The target is a bacterial ribosomal protein.

Target sequence: MVLPEGTGKNVRVAVFAQNEKVEEAKKAGADIVGLEDLASDIKSGKLDFDLLIATPDTMRVVGTLGQVLGPRGLMPNPKVGTVTSDVAEAVKNGKSGQIQFRTDKSGMCTVQWGRQSFLPINLNLT

Starting binder: SNSGKLSAEEFADLLFEAAGLKGTDKYKEFKEDAKDYEEVFKKEGIEIDDDFYDLLRNMFEFHINS

Predicted complex (target, then binder):
């Protein structure tokens, strides 16, 4: 089995940022950087990324996307380092695969959310 | 809690109390997430205001329905 050096190179990283953080994210190698534009794309189902990072000041926009992002395990979370003002570090970690390391509940977090049965089970019993 | 403002955990308690879901795994999980968001906002000097509570409410609605 060949371990590809480019495992991290296939990670498309999108960043919610504004002001000076936009350039910081671009310089770090983010594939998509935006705010309302990016939110509009996500709402329409255009998800051309594998990892989403957000600055805390953009979370008011990101929060409105929970129904799209949650089931896919893309919702930024401070615990795993995807809600952070240090977007350069977060982008680099995502591209290198190091964010997997910081997500020890990793497969569990996304699997738990992606396999999450709606509480509607109780609604169906009526 | 601050005068006139709820902590993220207190707000989560109100949401789960109204939904009748306190004590569930979803409740414990959400409270931890809510606390983590609050800590990051405070660390970055971002005001805990109505936008923050709207974030938590949006996350709550997805969380309990998923």
């Amino acid at each position: 089995m060949v371990l590809p050096e480019g495992t991290g190179k296939n990670v498309r990283v999108a960043v919610f940022a504004q002001n000076e953080k936009v350039e910081e994210a671009k310089k770090a190698g983010a594939d998509i950087v935006g705010l309302e534009d990016l939110a509009s794309d996500i709402k329409s189902g255009k998800l051309d990324f594998d990892l989403l990072i957000a600055t805390p000041d953009t979370m008011r926009v990101v929060g409105t996307l929970g129904q799209v992002l949650g089931p896919r395990g893309l919702m930024p979370n401070p615990k795993v380092g995807t809600v952070t003002s240090d977007v350069a570090e977060a982008v680099k970690n995502g591209k290198s695969g190091q964010i997997q390391f910081r997500t020890d509940k990793s497969g569990m977090c996304t699997v738990q959310w992606g396999r999450q049965s709606f509480l509607p089970i109780n609604l169906n019993l009526t | 809690s601050n005068s006139g403002k709820l902590s993220a955990e207190e707000f989560a308690d109100l949401l789960f109390e109204a939904a009748g879901l306190k004590g569930t795994d979803k409740y414990k999980e959400f409270k931890e997430d809510a606390k983590d968001y609050e800590e990051v906002f405070k660390k970055e000097g971002i005001e805990i205001d109505d936008d923050f509570y709207d974030l938590l409410r949006n996350m709550f609605e997805f969380h309990i329905n998923s």

All structures and binding outcomes here are computed predictions, and none has been checked by experiment.

## Design 1

In the starting binder's third helix, D54 and E61 make no steady target contact, while F62 rests against target G66, G70 and P71. Does D54→N/E61→L/F62→G impair binding?

Prediction: No, binding improves, and this design becomes the incumbent. The binder shifts: L61 lies against target Q67, G62 grazes it, and N54 brushes target G63 and T64. Binder L55 now meets target G63, and binder N58 trades its packing there for a hydrogen bond to Q67. Shedding a bulky ring and two negative charges may let the helix settle better, but no single mutation can be credited.

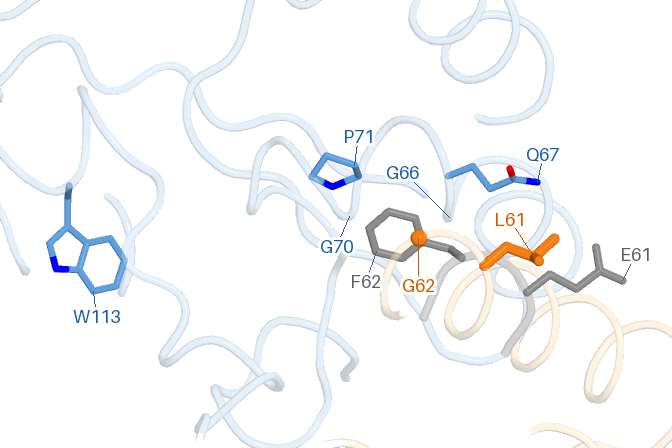
F62→G and E61→L near target G66, Q67, G70 and P71, with old side chains gray, new ones orange and target residues blue. Here and below, any dashes link polar atoms that lie close in one sampled model; the text follows the consensus of the predictions, so the two can differ.

## Design 2

Binder N58, in the third helix, hydrogen-bonds to target Q67 and the backbone of target G63. Would dropping N58→H from the panel mean missing a better binder?

Prediction: No, drop it; binding declines. H58 leans on target G63 and T64 but makes neither bond. Its ring probably cannot place polar atoms where the amide does.

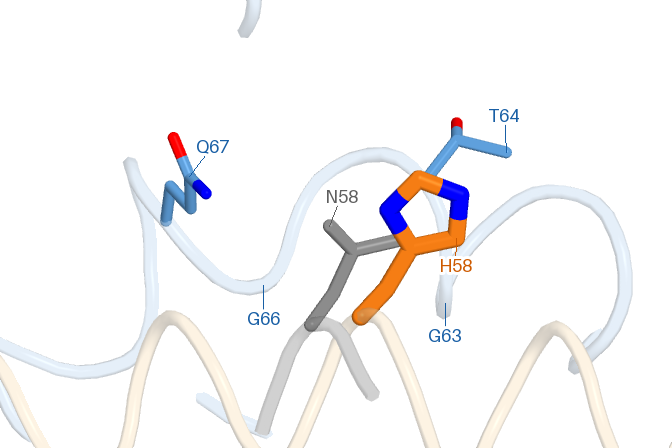
N58→H beside target G63, T64, G66 and Q67.

## Design 3

Earlier in that helix, binder D51 sits against target R60. Would you keep the D51→G variant or drop it?

Prediction: Drop it; binding suffers. G51 has no lasting target contact. Removing the side chain likely leaves R60 uncovered, and glycine may also loosen the helix.

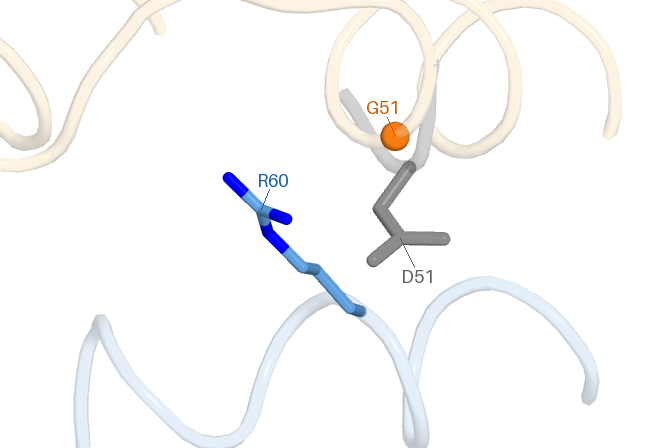
D51→G beside target R60.

## Design 4

The incumbent still has D51 against target R60. Does binding rise after D51→N?

Prediction: Yes, it rises, giving a new incumbent. N51 keeps the R60 contact, while binder E44 loses a hydrogen bond to target S85. The contacts do not explain the gain, but together with the glycine result it suggests that this site needs a side chain and can do without a negative charge.

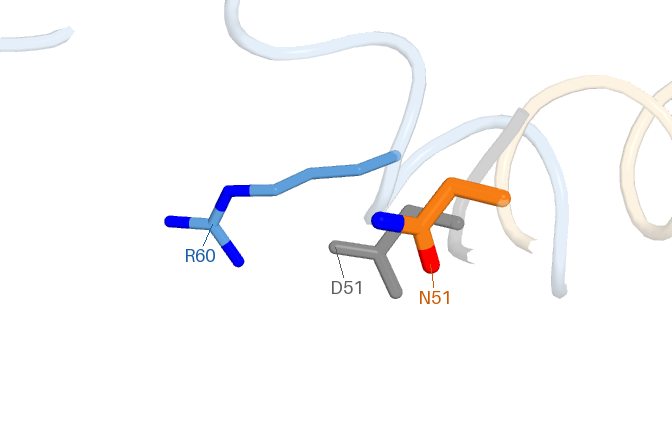
D51→N beside target R60.

## Design 5

Binder H63, late in the third helix, has no steady contact with the target. Does H63→M impair binding?

Prediction: No, it improves binding, and the mutation is carried forward. M63 makes no steady contact either, so any benefit is presumably indirect. Methionine favors helices and might stabilize this one.

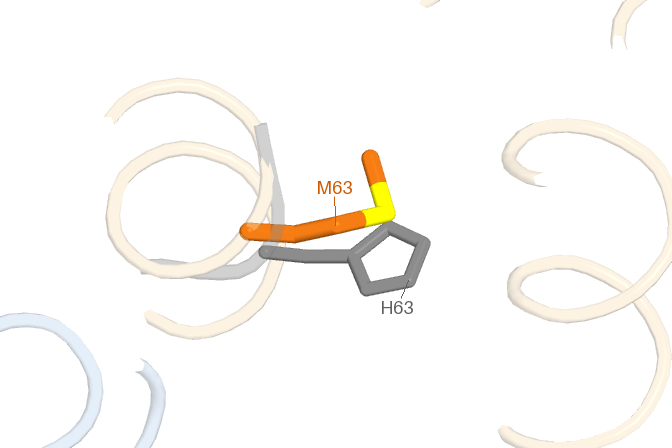
H63→M, with no target residue near enough to draw.

## Design 6

Binder N58 retains its hydrogen bonds to target G63 and Q67. Would setting N58→T aside mean overlooking a better binder?

Prediction: No; binding weakens. T58 hydrogen-bonds to the backbone of target G63 and G66 and nestles against T64 and G66, but bonds to Q67 only backbone to backbone. Binder D33 also gains a hydrogen bond to target N77. These additions apparently cannot replace asparagine's link to Q67, and branched threonine is a poor helix former.

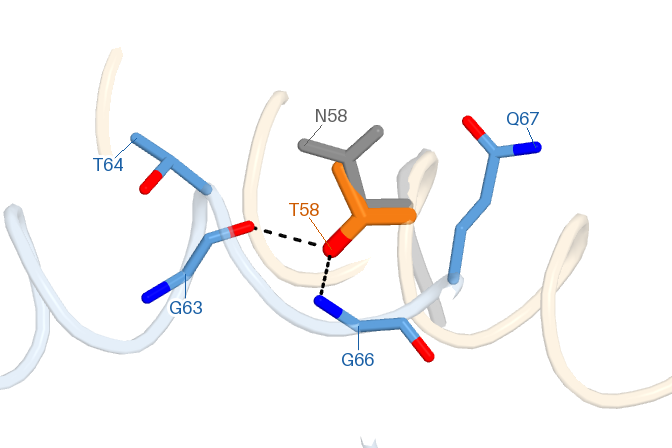
N58→T beside target G63, T64, G66 and Q67.

## Design 7

In the binder's second helix, E32 forms a salt bridge with target K79, and V40 contacts target P56 and P78. In the third, G62 skims target G66, Q67 and P71. Would you keep or drop E32→S/V40→I/G62→E?

Prediction: Drop it; binding suffers badly. S32 has only hydrogen bonds to K79, I40 exchanges P78 for target V83, and E62 presses on target G70 and P71. Binder E44 regains its bond to target S85, but three binder–target pairs separate: Y37 from N77, N58 from Q67, and M59 from M75. The lost salt bridge or the added bulk could be responsible; this design cannot distinguish them.

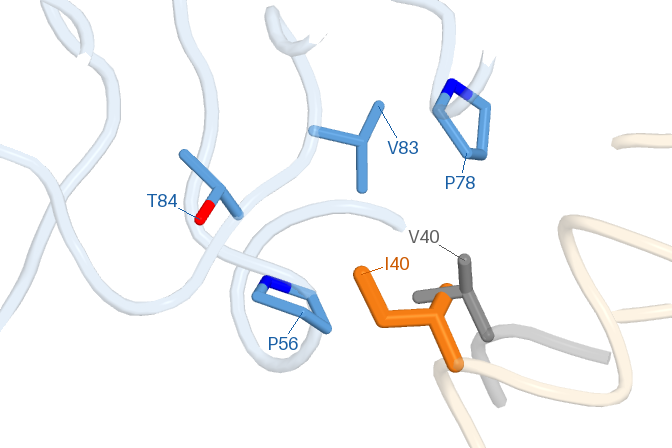
V40→I among target P56, P78, V83 and T84.

## Design 8

Binder L61, in the third helix, lies against target Q67. Does binding rise after L61→A?

Prediction: No, it falls. A61 still touches Q67, but a lone methyl group probably covers less of that long side chain than leucine does.

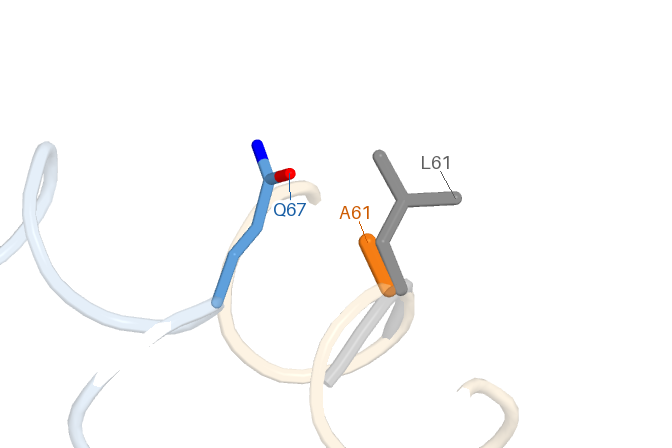
L61→A beside target Q67.

## Design 9

The binder's last residue, S66, sits beyond the third helix and rests on target P71. Does S66→G impair binding?

Prediction: Yes, binding is impaired. G66 of the binder only brushes P71. Even serine's small side chain seems to supply useful contact with the proline ring.

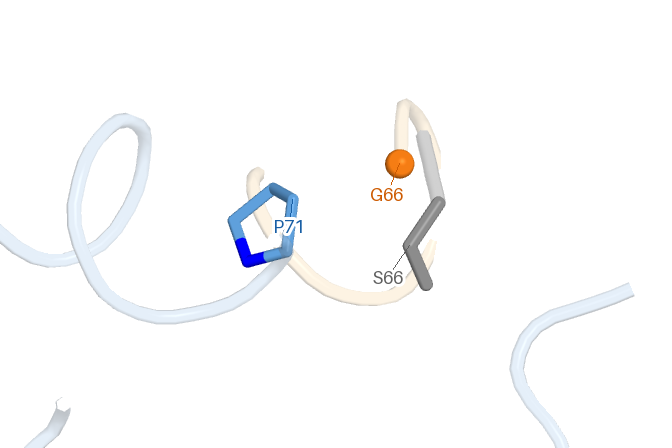
S66→G beside target P71, with the old binder laid onto the new pose.

## Design 10

In the binder's second helix, K26 has no steady target contact and E44 touches target P56. Y37 fits against target M59, N77 and P78 and hydrogen-bonds to the P76 backbone. Would discarding K26→L/Y37→L/E44→Y mean missing a better binder?

Prediction: No, discard it; binding declines sharply. No reliable bound arrangement emerges, so new contacts cannot be described. Losing the ring and hydroxyl of Y37 is a plausible cause, though the other two mutations may contribute.

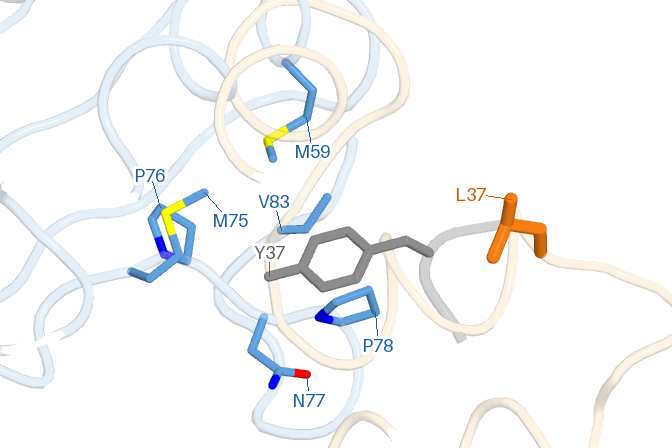
Y37→L laid onto the earlier design's pose, near target M59, P76, N77 and P78.

## Design 11

Binder E29, in the second helix, makes no lasting contact with the target. Would you keep the E29→Y variant or drop it?

Prediction: Either way; binding hardly changes, and the incumbent stays. The binder shifts, yet Y29 finds no steady partner. An aromatic ring presumably adds little without a surface to rest on.

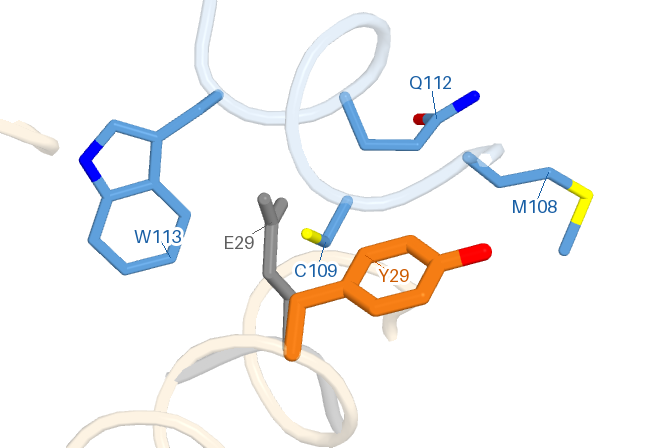
E29→Y near target M108, C109, Q112 and W113, with the old binder laid onto the new pose.

## Design 12

Binder Y37 contacts target M59, N77 and P78 and bonds to the P76 backbone. Does binding rise after Y37→P?

Prediction: No, it falls steeply, and the binder has no dependable placement on the target. Proline removes the ring and hydroxyl and tends to break helices, so lost contacts and a distorted second helix may both matter.

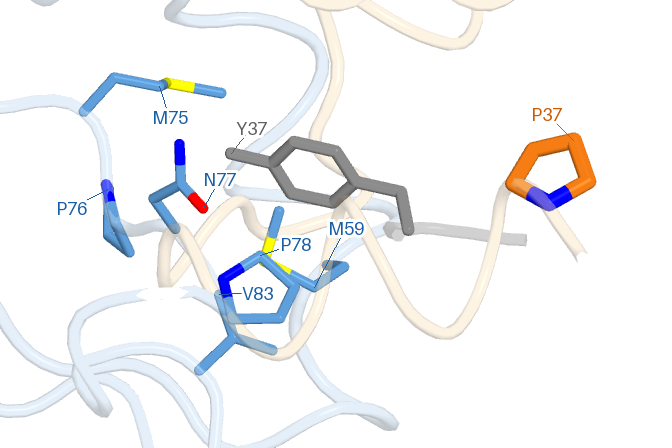
Y37→P laid onto the earlier design's pose, near target M59, P76, N77 and P78.

## Design 13

Binder L21 lies in a loop and has no steady target contact. Does L21→M impair binding?

Prediction: No; binding is left about intact, and the incumbent stands. M21 also stays clear of the target, so this exchange of similar nonpolar residues probably goes unfelt at the interface.

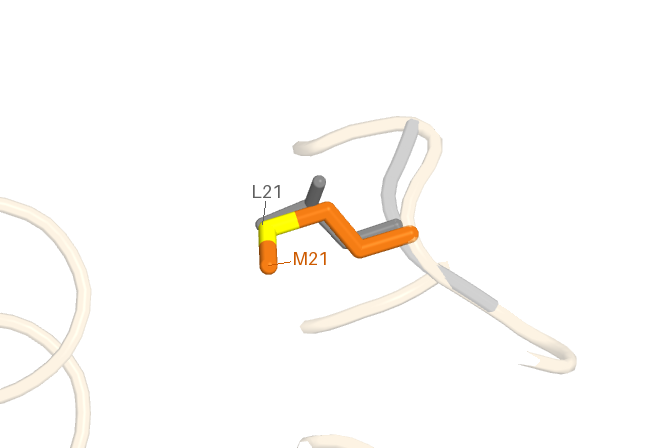
L21→M, with no target residue near enough to draw.

## Design 14

Binder K26, early in the second helix, has no regular partner on the target. Would leaving out K26→R mean missing a better binder?

Prediction: No, it binds about the same and is not carried forward. R26 preserves the positive charge and gains no steady contact, which likely accounts for the tie.

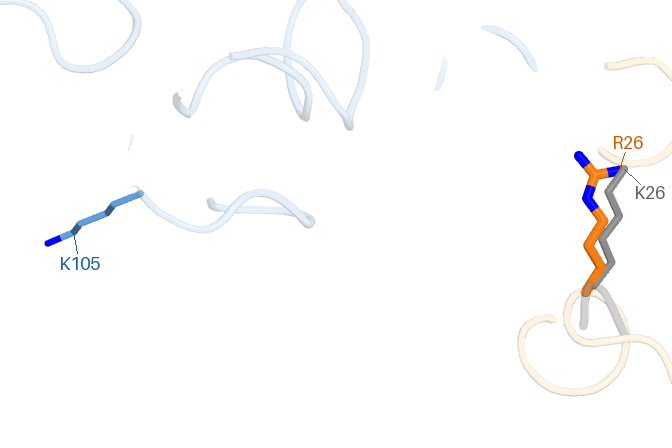
K26→R near target K105.

## Design 15

The incumbent still carries E29, without a steady target contact. Would you keep or drop E29→D?

Prediction: Either way; binding stays about level, so the incumbent remains. The shorter acid finds no partner either. As with tyrosine, the position seems to contribute little to the interface.

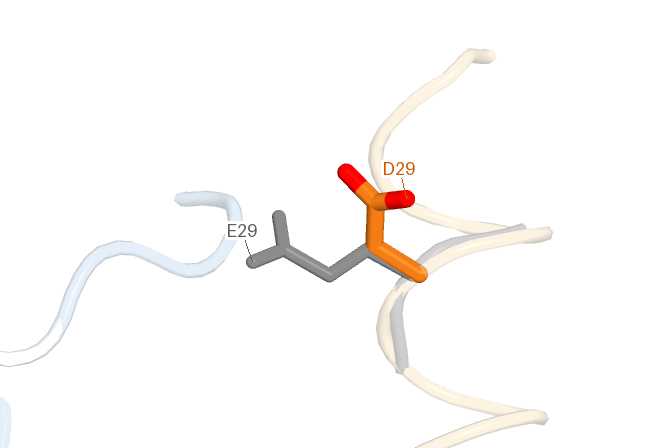
E29→D, with the old binder laid onto the new pose and no target residue near enough to draw.

## Design 16

Binder E29 has no steady target contact, I46 in the loop after the second helix rests on target P56 and D57, and N58 bonds to target G63 and Q67. Does binding rise after E29→H/I46→Y/N58→H?

Prediction: No, it falls a long way. H29 remains unpartnered, Y46 keeps both contacts and adds a hydrogen bond to D57, and H58 again lies on target G63 and T64 without its bonds. As the binder shifts, its F41 gains target P56 and its E44 bonds to target S85, but three binder–target pairs part: E32 from K79, Y37 from N77, and V40 from P56. N58→H is unfavorable alone and probably explains some of the loss; the rest cannot be assigned.

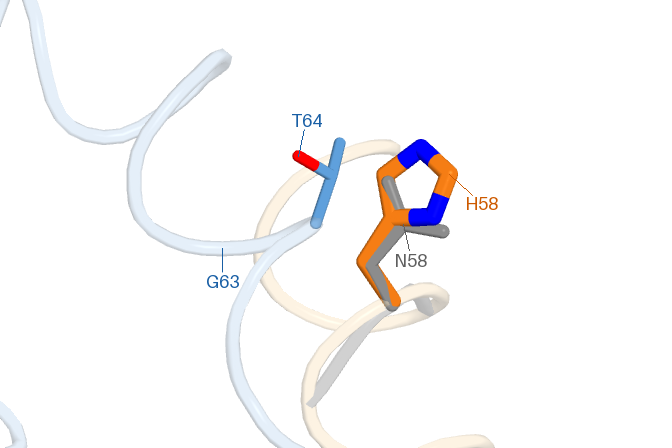
N58→H beside target G63 and T64, with the old binder laid onto the new pose.

## Design 17

The incumbent's N58 hydrogen-bonds to target Q67 and the G63 backbone. Does N58→D impair binding?

Prediction: Yes, severely. D58 touches G63 but makes neither bond. Aspartate matches asparagine in size, yet its side chain cannot donate a hydrogen to a backbone carbonyl, and its charge is likely costly to bury.

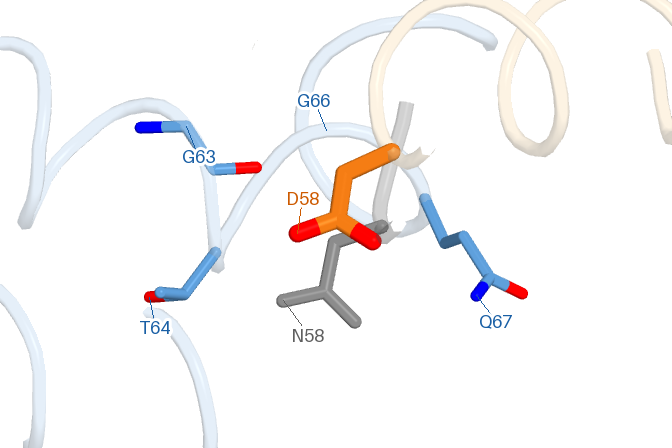
N58→D beside target G63, T64, G66 and Q67.

## What this target wants

The best binder overall is design 5, which carries D51→N/D54→N/E61→L/F62→G/H63→M and is predicted to bind far better than the start, with a confidently modelled interface.

Final sequence: SNSGKLSAEEFADLLFEAAGLKGTDKYKEFKEDAKDYEEVFKKEGIEIDDNFYNLLRNMFLGMINS

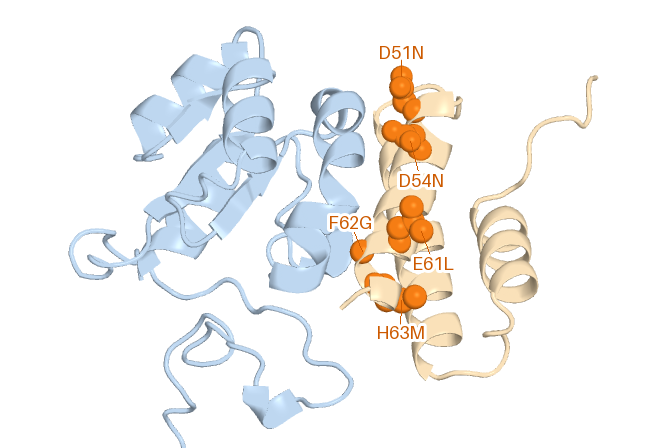
The final complex, with the target pale blue, the binder pale orange and side chains that differ from the start as orange spheres.

The predictions favor two binder helices sharing the interface. On the second helix, they favor tyrosine at 37, against target M59, N77 and P78 and bonded to the P76 backbone. Nonpolar V40, F41 and loop residue I46 cover the surrounding target P56, M59 and P78, while acidic E32 pairs with target K79. Those four belong to the best design but are never tested singly.

On the third helix, asparagine at 58 outperforms histidine, threonine and aspartate, apparently because it bonds to both target G63 and Q67. The predictions also favor neutral asparagine at 51 against target R60, leucine over alanine at 61 against Q67, methionine over histidine at 63, and a terminal serine on target P71. Glycine at 62 appears suitable, though it is only judged alongside other mutations.

The predictions argue against proline at 37, aspartate at 58, and trimming 51, 61 or 66. The single mutations tried at 21, 26 and 29 offer little, and extra hydrogen bonds elsewhere do not rescue designs that lose the asparagine's link to target Q67.